# Tuning a minibinder against a Nonomuraea YbaB/EbfC family protein

The starting design was a 65-residue minibinder with two helices, set against a YbaB/EbfC family nucleoid-associated protein from an unclassified Nonomuraea. All structures and binding outcomes here were predicted by a model; none was measured in an assay.

Target sequence: MTHAGAFNQGRDGDLDGLVRDFQGWVDAFAGALSELADRRLTGVDDTGRVAATISGTGRLLQVTIDPRAIRDLDHAALGQAVFQAILAARERMGEGLDETIAALSGGRSTAEPDVLQPYFDAVLRQE

Starting design: NPPIPLSATFRAFLRFSLEVLRPKAERLEEILESGPDLTPEQEEEILAALAAARALMREIEEMLA

Predicted complex (target, then binder):
Amino acid sequence: MTHAGAFNQGRDGDLDGLVRDFQGWVDAFAGALSELADRRLTGVDDTGRVAATISGTGRLLQVTIDPRAIRDLDHAALGQAVFQAILAARERMGEGLDETIAALSGGRSTAEPDVLQPYFDAVLRQE
Amino acid sequence: NPPIPLSATFRAFLRFSLEVLRPKAERLEEILESGPDLTPEQEEEILAALAAARALMREIEEMLA
Repeated sequence: MTHAGAFNQGRDGDLDGLVRDFQGWVDAFAGALSELADRRLTGVDDTGRVAATISGTGRLLQVTIDPRAIRDLDHAALGQAVFQAILAARERMGEGLDETIAALSGGRSTAEPDVLQPYFDAVLRQE
Repeated sequence: NPPIPLSATFRAFLRFSLEVLRPKAERLEEILESGPDLTPEQEEEILAALAAARALMREIEEMLA
């Protein structure tokens, strides 16, 4: 199964395997993006009166504001409430994305367990 | 009102996708150009896979831009 000696210039079996592996990655990434785009994640501010809904890819889809928030908050506080709701939604998005990345890692190869590690490290160091 | 920036985790996922796909696509392109004789079926299969991958990579690059 880990037969590395199968490499040979002009062997059809090696080419078929290479193409199938490539198609598998294309399908996996395209499927993951499609599934993420279909997700709807909702976050709320501290009062529960302002809600934001984003897609799994981070696109803002809707902001819902309870009329009591409009009546009771000045413009700055309302802006902060909207911002808080969006951040809460993005935290939920991050959790779903971690699951998607884990599934791609587990579904592709156990021989490449740290293929994602450099990207996770880069994410943790980014500001 | 600017759009919400992509999350760092999502950007990392997109970059990872490109770093997996680009070298594999380049290998298949080299096979088309200077590899062994291909049957018409093999050539068509590689071209279809490359077309799908190029469309996906372009979409990803647009998201990262």

Both binder helices lay along a largely hydrophobic target helix bearing F22, W25, V26, F29 and L33. The first also reached target L97, I101 and Y119, while the binder's N-terminal loop sat near target I86 and R90.

Each variant was compared with the parent sequence, meaning the best design so far, which was the starting design until another replaced it. Mutations always refer to the binder.

## 1. F13W+K24R

F13 rested on target F29, L33, I101 and L104, while K24 touched target F22 and W25 and formed a salt bridge with D21. With F13W+K24R, the binder was predicted to hold the target about as firmly, and the parent sequence stayed. W13 traded target L104 for A32, and R24 kept only F22. That salt bridge appeared dispensable.

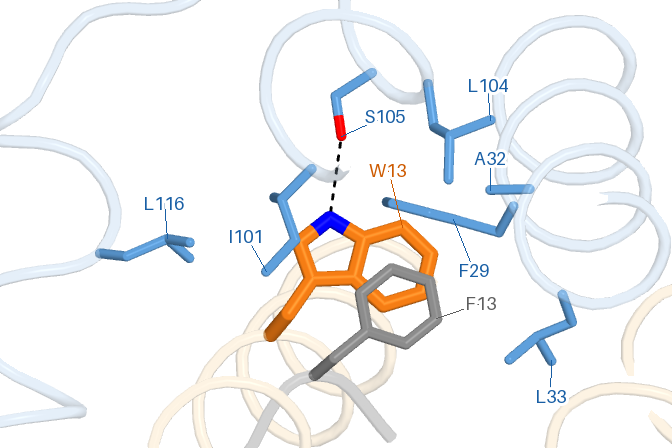
F13W near target F29, L33 and I101, with the old side chain gray, the new one orange and target residues blue. Each close-up shows one of several predicted models, with close polar atoms joined by dashes; a bond that most other predictions lack is treated as absent in the text.

## 2. A12G+F16Y

A12 touched target Y119, and F16 lay against target F29, V115, L116 and Y119. Predicted affinity was essentially unchanged, so neither mutation was kept. Both positions drew away from target Y119, and Y16 also lost L116, suggesting that this patch contributed little.

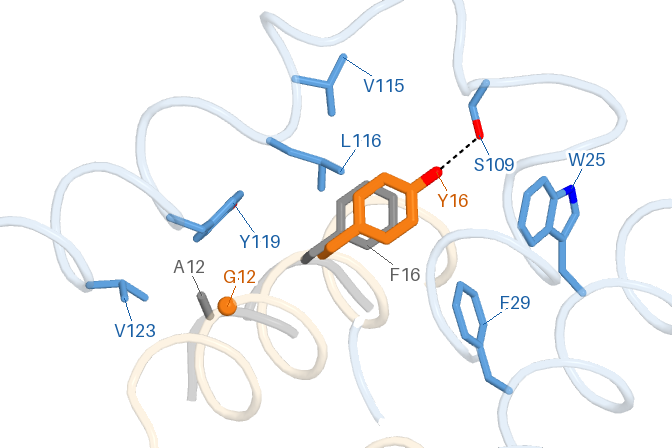
F16Y and A12G near target F29, V115, L116 and Y119.

## 3. F10W+L38F+E45R

F10 contacted target L33, T57 and L97, L38 grazed target L15, and E45 touched target V19 near the like-charged D16. The mutant was expected to bind less avidly than the parent sequence and was dropped. W10 added target L36, F38 reached F7, and R45 paired with D16, but the binder's N-terminal loop lost its hold on target R90. That loss may have outweighed the gains.

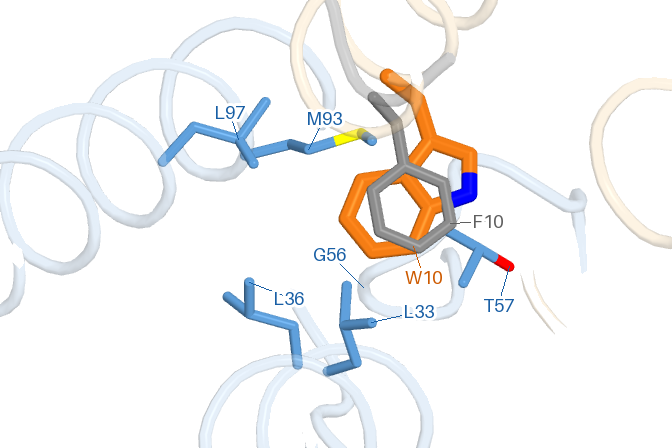
F10W near target L33, L36, T57 and L97.

## 4. A8G+F13W

A8 brushed target V123 and Q126, and F13 sat on the target's F29 and I101 patch. The model rated this variant probably indistinguishable from the parent sequence, which stayed. G8 made no lasting contact, and W13 hydrogen-bonded to target S105. Position 13 seemed to accept either large aromatic.

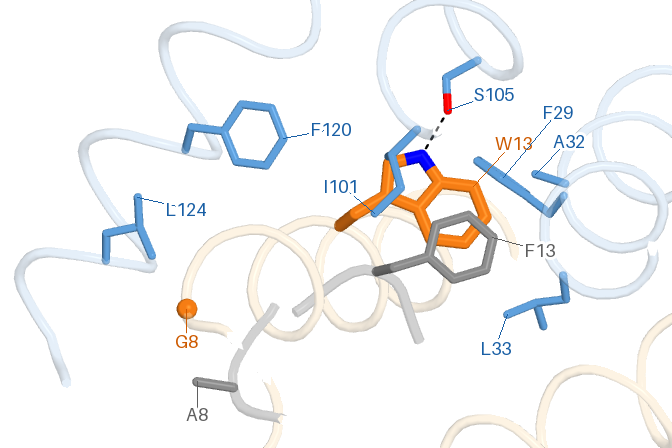
F13W and A8G near target F29, I101 and S105.

## 5. R27F+L38R+A52V

R27 leaned on target L18, while L38 and A52 only skimmed target L15 and V26. The binder was predicted to bind about as readily as before, and the mutations were set aside. F27 kept target L18, R38 settled on L15, and V52 still hardly met V26. These positions were probably peripheral in this pose.

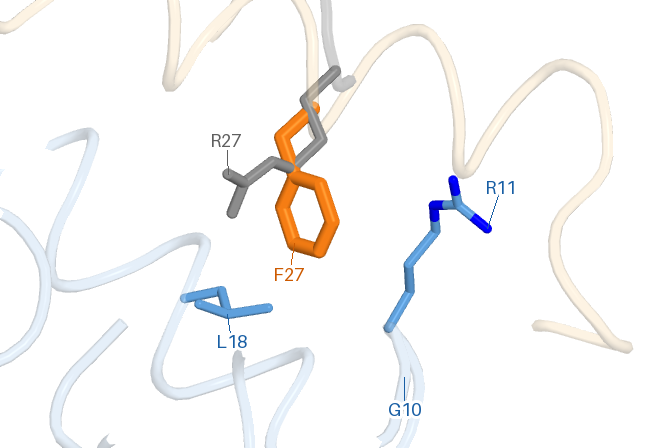
R27F near target G10, R11 and L18.

## 6. S7T+L21V

S7 lightly touched target R90, M93 and L97, and L21 nestled among target F22, W25, V26 and F29. The pair made no clear difference to predicted complex formation and was not kept. T7 had no steady partner, and V21 lost only target W25. A slightly smaller aliphatic side chain apparently sufficed.

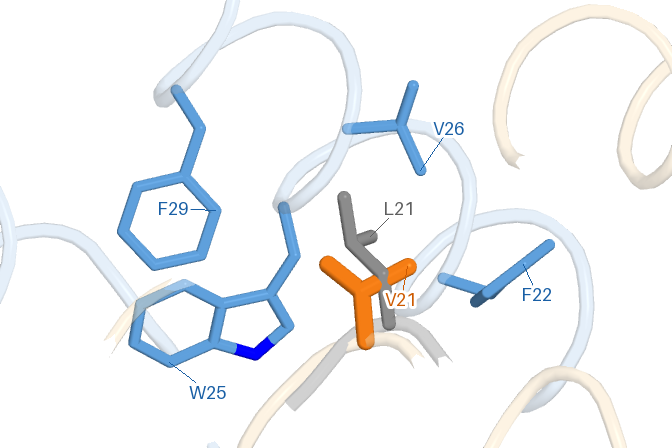
L21V among target F22, W25, V26 and F29.

## 7. L6M+F16H

L6 grazed target T57 and R90, and F16 bridged target F29 and the V115 region. With L6M+F16H, the modelled binder held the target less firmly, so the parent sequence remained. M6 stayed marginal, H16 found no steady partner, and the pose shifted, separating binder V20 from target W25 and F29. Lost packing on these aromatics may explain the decline.

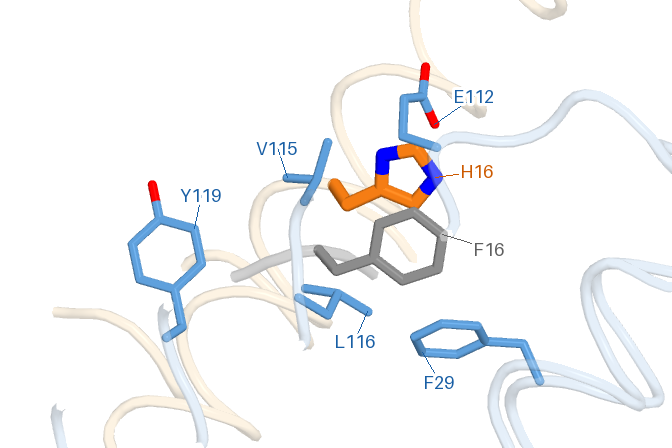
F16H near target F29, V115 and Y119.

## 8. I4V+F10M+L28F

I4 touched target L60, I86 and R90; F10, target L33, T57 and L97; and L28, target L18 and F22. Computed affinity stayed about level, and nothing was carried forward. In a shifted pose, V4 formed a backbone hydrogen bond with target G58, M10 moved to L36 and M93, and F28 added V19 and F120. Gains and losses plausibly cancelled.

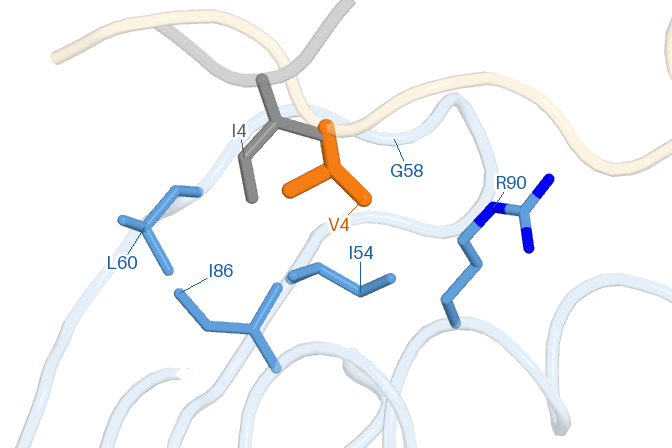
I4V near target G58, L60, I86 and R90.

## 9. L28I+A52F

L28 lay on target L18 and F22, and A52 scarcely reached target V26. The mutant was expected to bind much as the parent sequence did and was not adopted. I28 added target V19, and F52 covered V26 and A30, but binder A49 and L56 lost target F22 and F29, respectively. The added bulk seemed merely to redistribute packing.

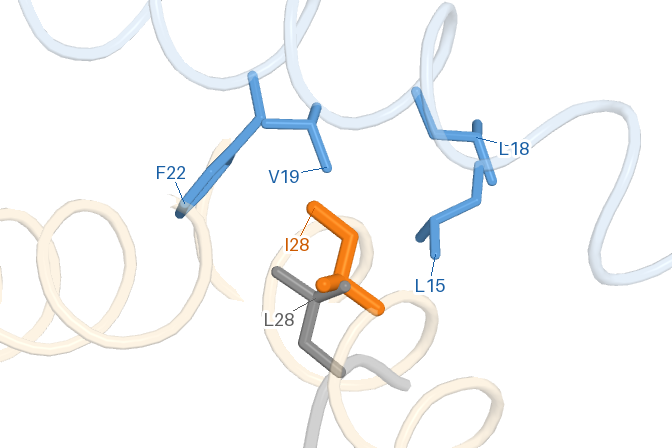
L28I near target L18, V19 and F22.

## 10. I4L+E19D+E45A

I4 contacted target L60, I86 and R90, E19 hydrogen-bonded to target Y119, and E45 sat near target D16. The prediction was probably no different from the parent sequence, which stayed. L4 kept only target L60, D19 preserved the hydrogen bond, and A45 removed the like-charge pairing. That repulsion may have been mild, as is common in solvent.

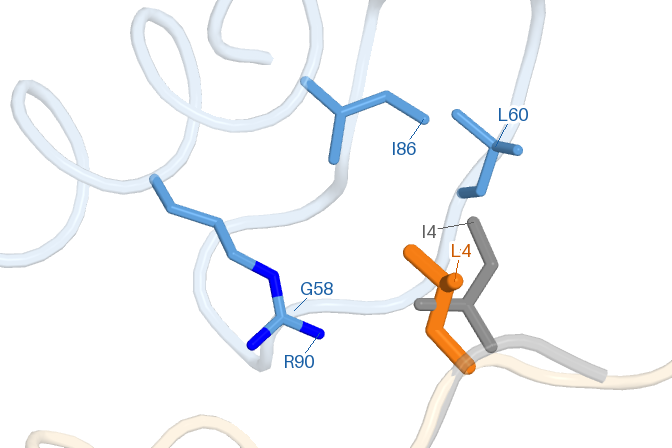
I4L near target L60, I86 and R90.

## 11. L21F+E45Q+A49S

L21 sat among target F22, W25, V26 and F29, E45 touched target V19, and A49 met target F22 and Q23. The binder was now predicted to bind less readily, and the variant was discarded. Q45 kept target V19 and S49 hydrogen-bonded to Q23, but F21 lost F22, and binder F16 and V20 left target F29. The larger ring may have crowded its neighbours, though it was not tested alone.

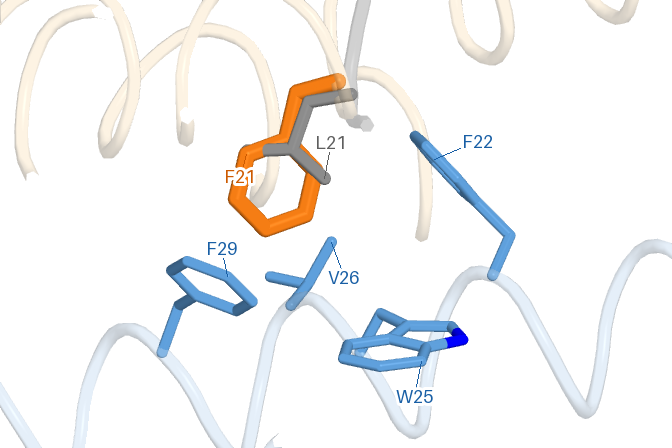
L21F among target F22, W25, V26 and F29.

## 12. F16Y+V20A+L56F

All three original residues touched target F29; F16 also reached the V115 region, V20 met W25, and L56 met V26 and A30. The combination was a loss for predicted complex formation and was dropped. Y16 moved to target T110, A20 lost W25, and F56 exchanged V26 for L33. Since F16Y had been tolerated earlier, the other mutations were likelier causes.

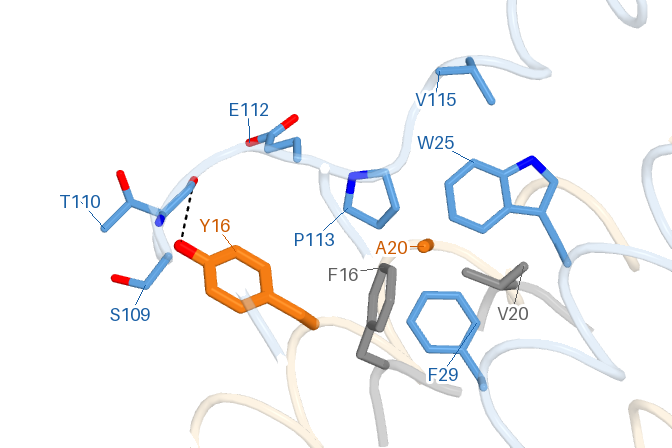
F16Y and V20A near target W25, F29 and T110.

## 13. L6K+S17R+A49F

L6 skimmed target T57 and R90, S17 lay against target F29, and A49 faced target F22 and Q23. With these mutations, the binder was predicted to hold the target far less firmly, and the parent sequence stayed. The model could not place the binder reliably, leaving no contacts to interpret. Large side chains at 17 and 49 may simply not have fitted.

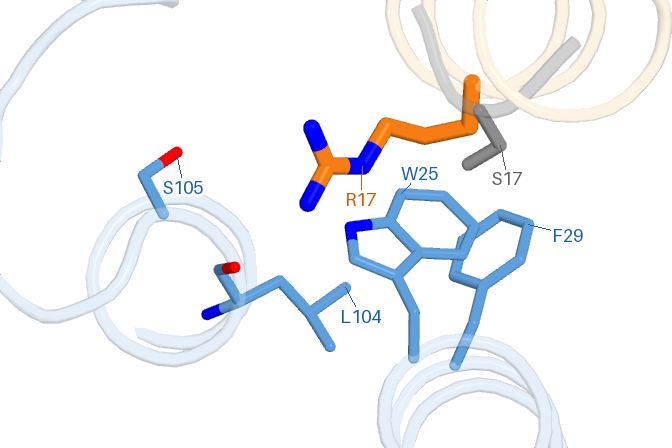
S17R near target W25, F29 and L104.

## 14. S17T+L56M

S17 touched target F29, and L56 covered target V26, F29 and A30. Predicted affinity was about the same, so the pair was not kept. Both retained their partners, and M56 added target L33. These conservative replacements probably preserved the fit.

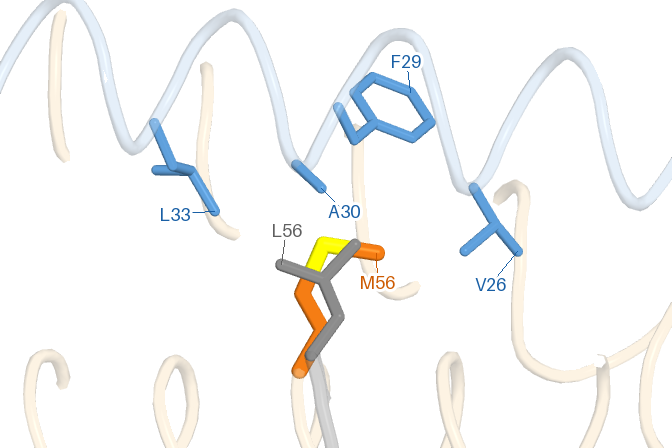
L56M near target V26, F29, A30 and L33.

## 15. F16S+G35K+M63L

F16 contacted target F29, V115, L116 and Y119, G35 had no steady partner, and M63 grazed target L33. The mutant was expected to bind more avidly and became the parent sequence. The pose shifted: S16 hydrogen-bonded to the backbone of target P113, K35 brushed E127, and L63 settled on L33 and T57. Binder I4 gained target I54 and a backbone hydrogen bond with G58. Better seating of both binder ends may have helped, but no single mutation could be credited.

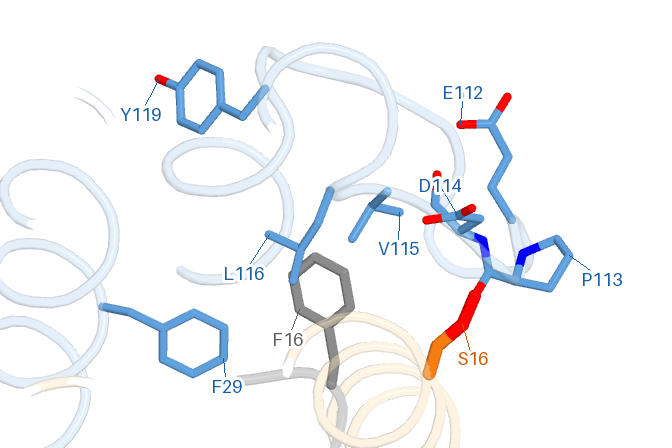
F16S near target F29, P113, V115 and Y119.

## 16. P3R+V20Y

In the new parent sequence, P3 barely met target G58, and V20 touched target F120. The model rated this variant probably tighter, and it became the parent sequence in turn. R3 lay along target G58 and R59 and hydrogen-bonded to the T57 backbone. Y20 rested on target W25 and hydrogen-bonded to D114, a site that plausibly suited a ring with a polar tip. Either mutation could have driven the gain.

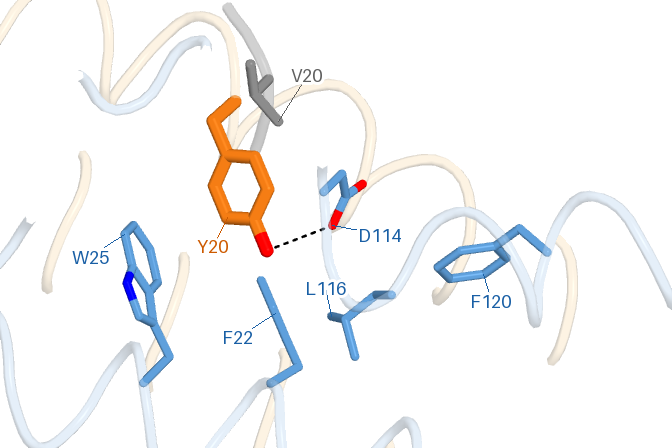
V20Y near target W25, D114 and F120.

## 17. I4V+F10M+R27G

I4 now touched target I54, G58, I86, R90 and M93; F10, target L97, T100 and I101; and R27, target F120 and L124. The binder was predicted to bind less readily, so the parent sequence stood. V4 kept only target G58 and R90, M10 lost T100, and G27 barely reached L124. Binder Y20 also lost its hydrogen bond to target D114. I4V and F10M had been tolerated earlier, so the new pose may have demanded fuller packing, or glycine may have weakened the helix.

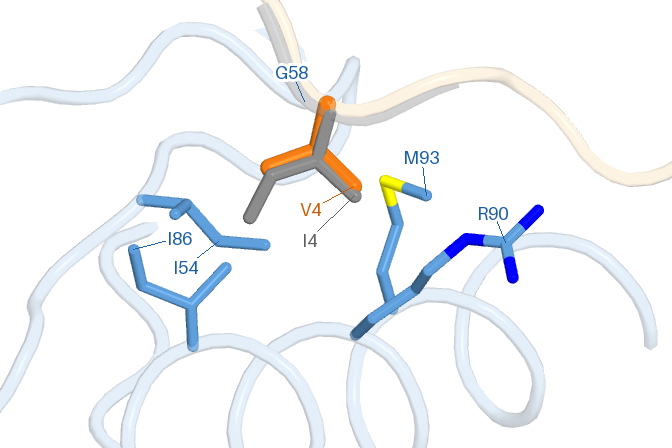
I4V near target I54, G58, I86, R90 and M93.

## 18. F10M+L21A

F10 lay on target L97, T100 and I101, and L21 on target F22 and W25. Predicted complex formation suffered, and the variant was dropped. M10 kept only target L97, A21 retained its partners with a smaller surface, and binder Y20 again lost its hydrogen bond to target D114. F10M was common to both setbacks in this pose, suggesting the ring mattered here, though it was never isolated.

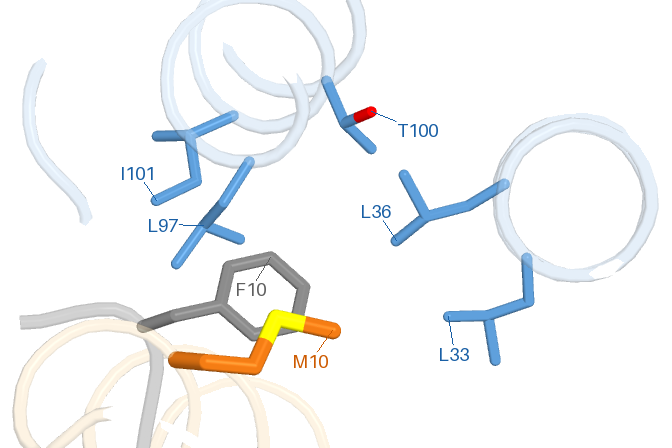
F10M near target L97, T100 and I101.

## What this target wants

The best design was variant 16, carrying P3R+F16S+V20Y+G35K+M63L. Its interface was confidently modelled, and it was predicted to bind far better than the starting design.

Final design: NPRIPLSATFRAFLRSSLEYLRPKAERLEEILESKPDLTPEQEEEILAALAAARALMREIEELLA

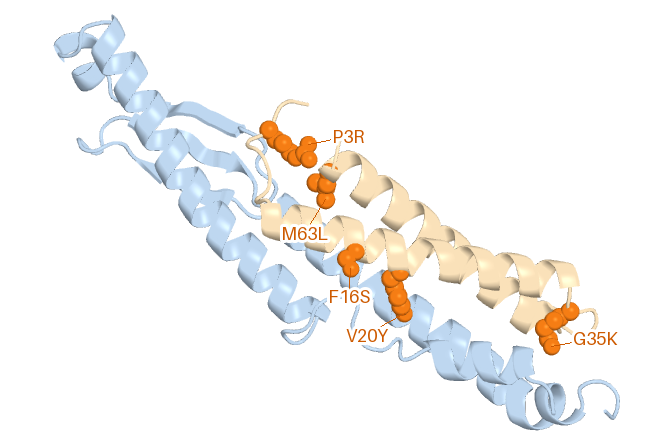
The final complex, with the target pale blue, the binder pale orange and the mutated side chains as orange spheres.

The predictions favored a hydrophobic core: isoleucine at binder position 4 by target I54 and I86, aromatics at 10 and 13 over target L97, I101 and F29, and medium aliphatic residues at 21, 28, 56 and 63 along the target helix from F22 to L33. Around it, they favored hydrogen bonds from binder R3 and I4 to the backbone of target T57 and G58, and from binder Y20 to target D114, which also formed a salt bridge with binder K24. Serine at 16 belonged to the favored combination.

The predictions argued against large side chains at 17 and 49, phenylalanine or alanine at 21, and trimming positions 4, 10 and 27 in the final pose. Removing the like charge at 45 brought no evident benefit. Because mutations always came in groups, these preferences remain inferences.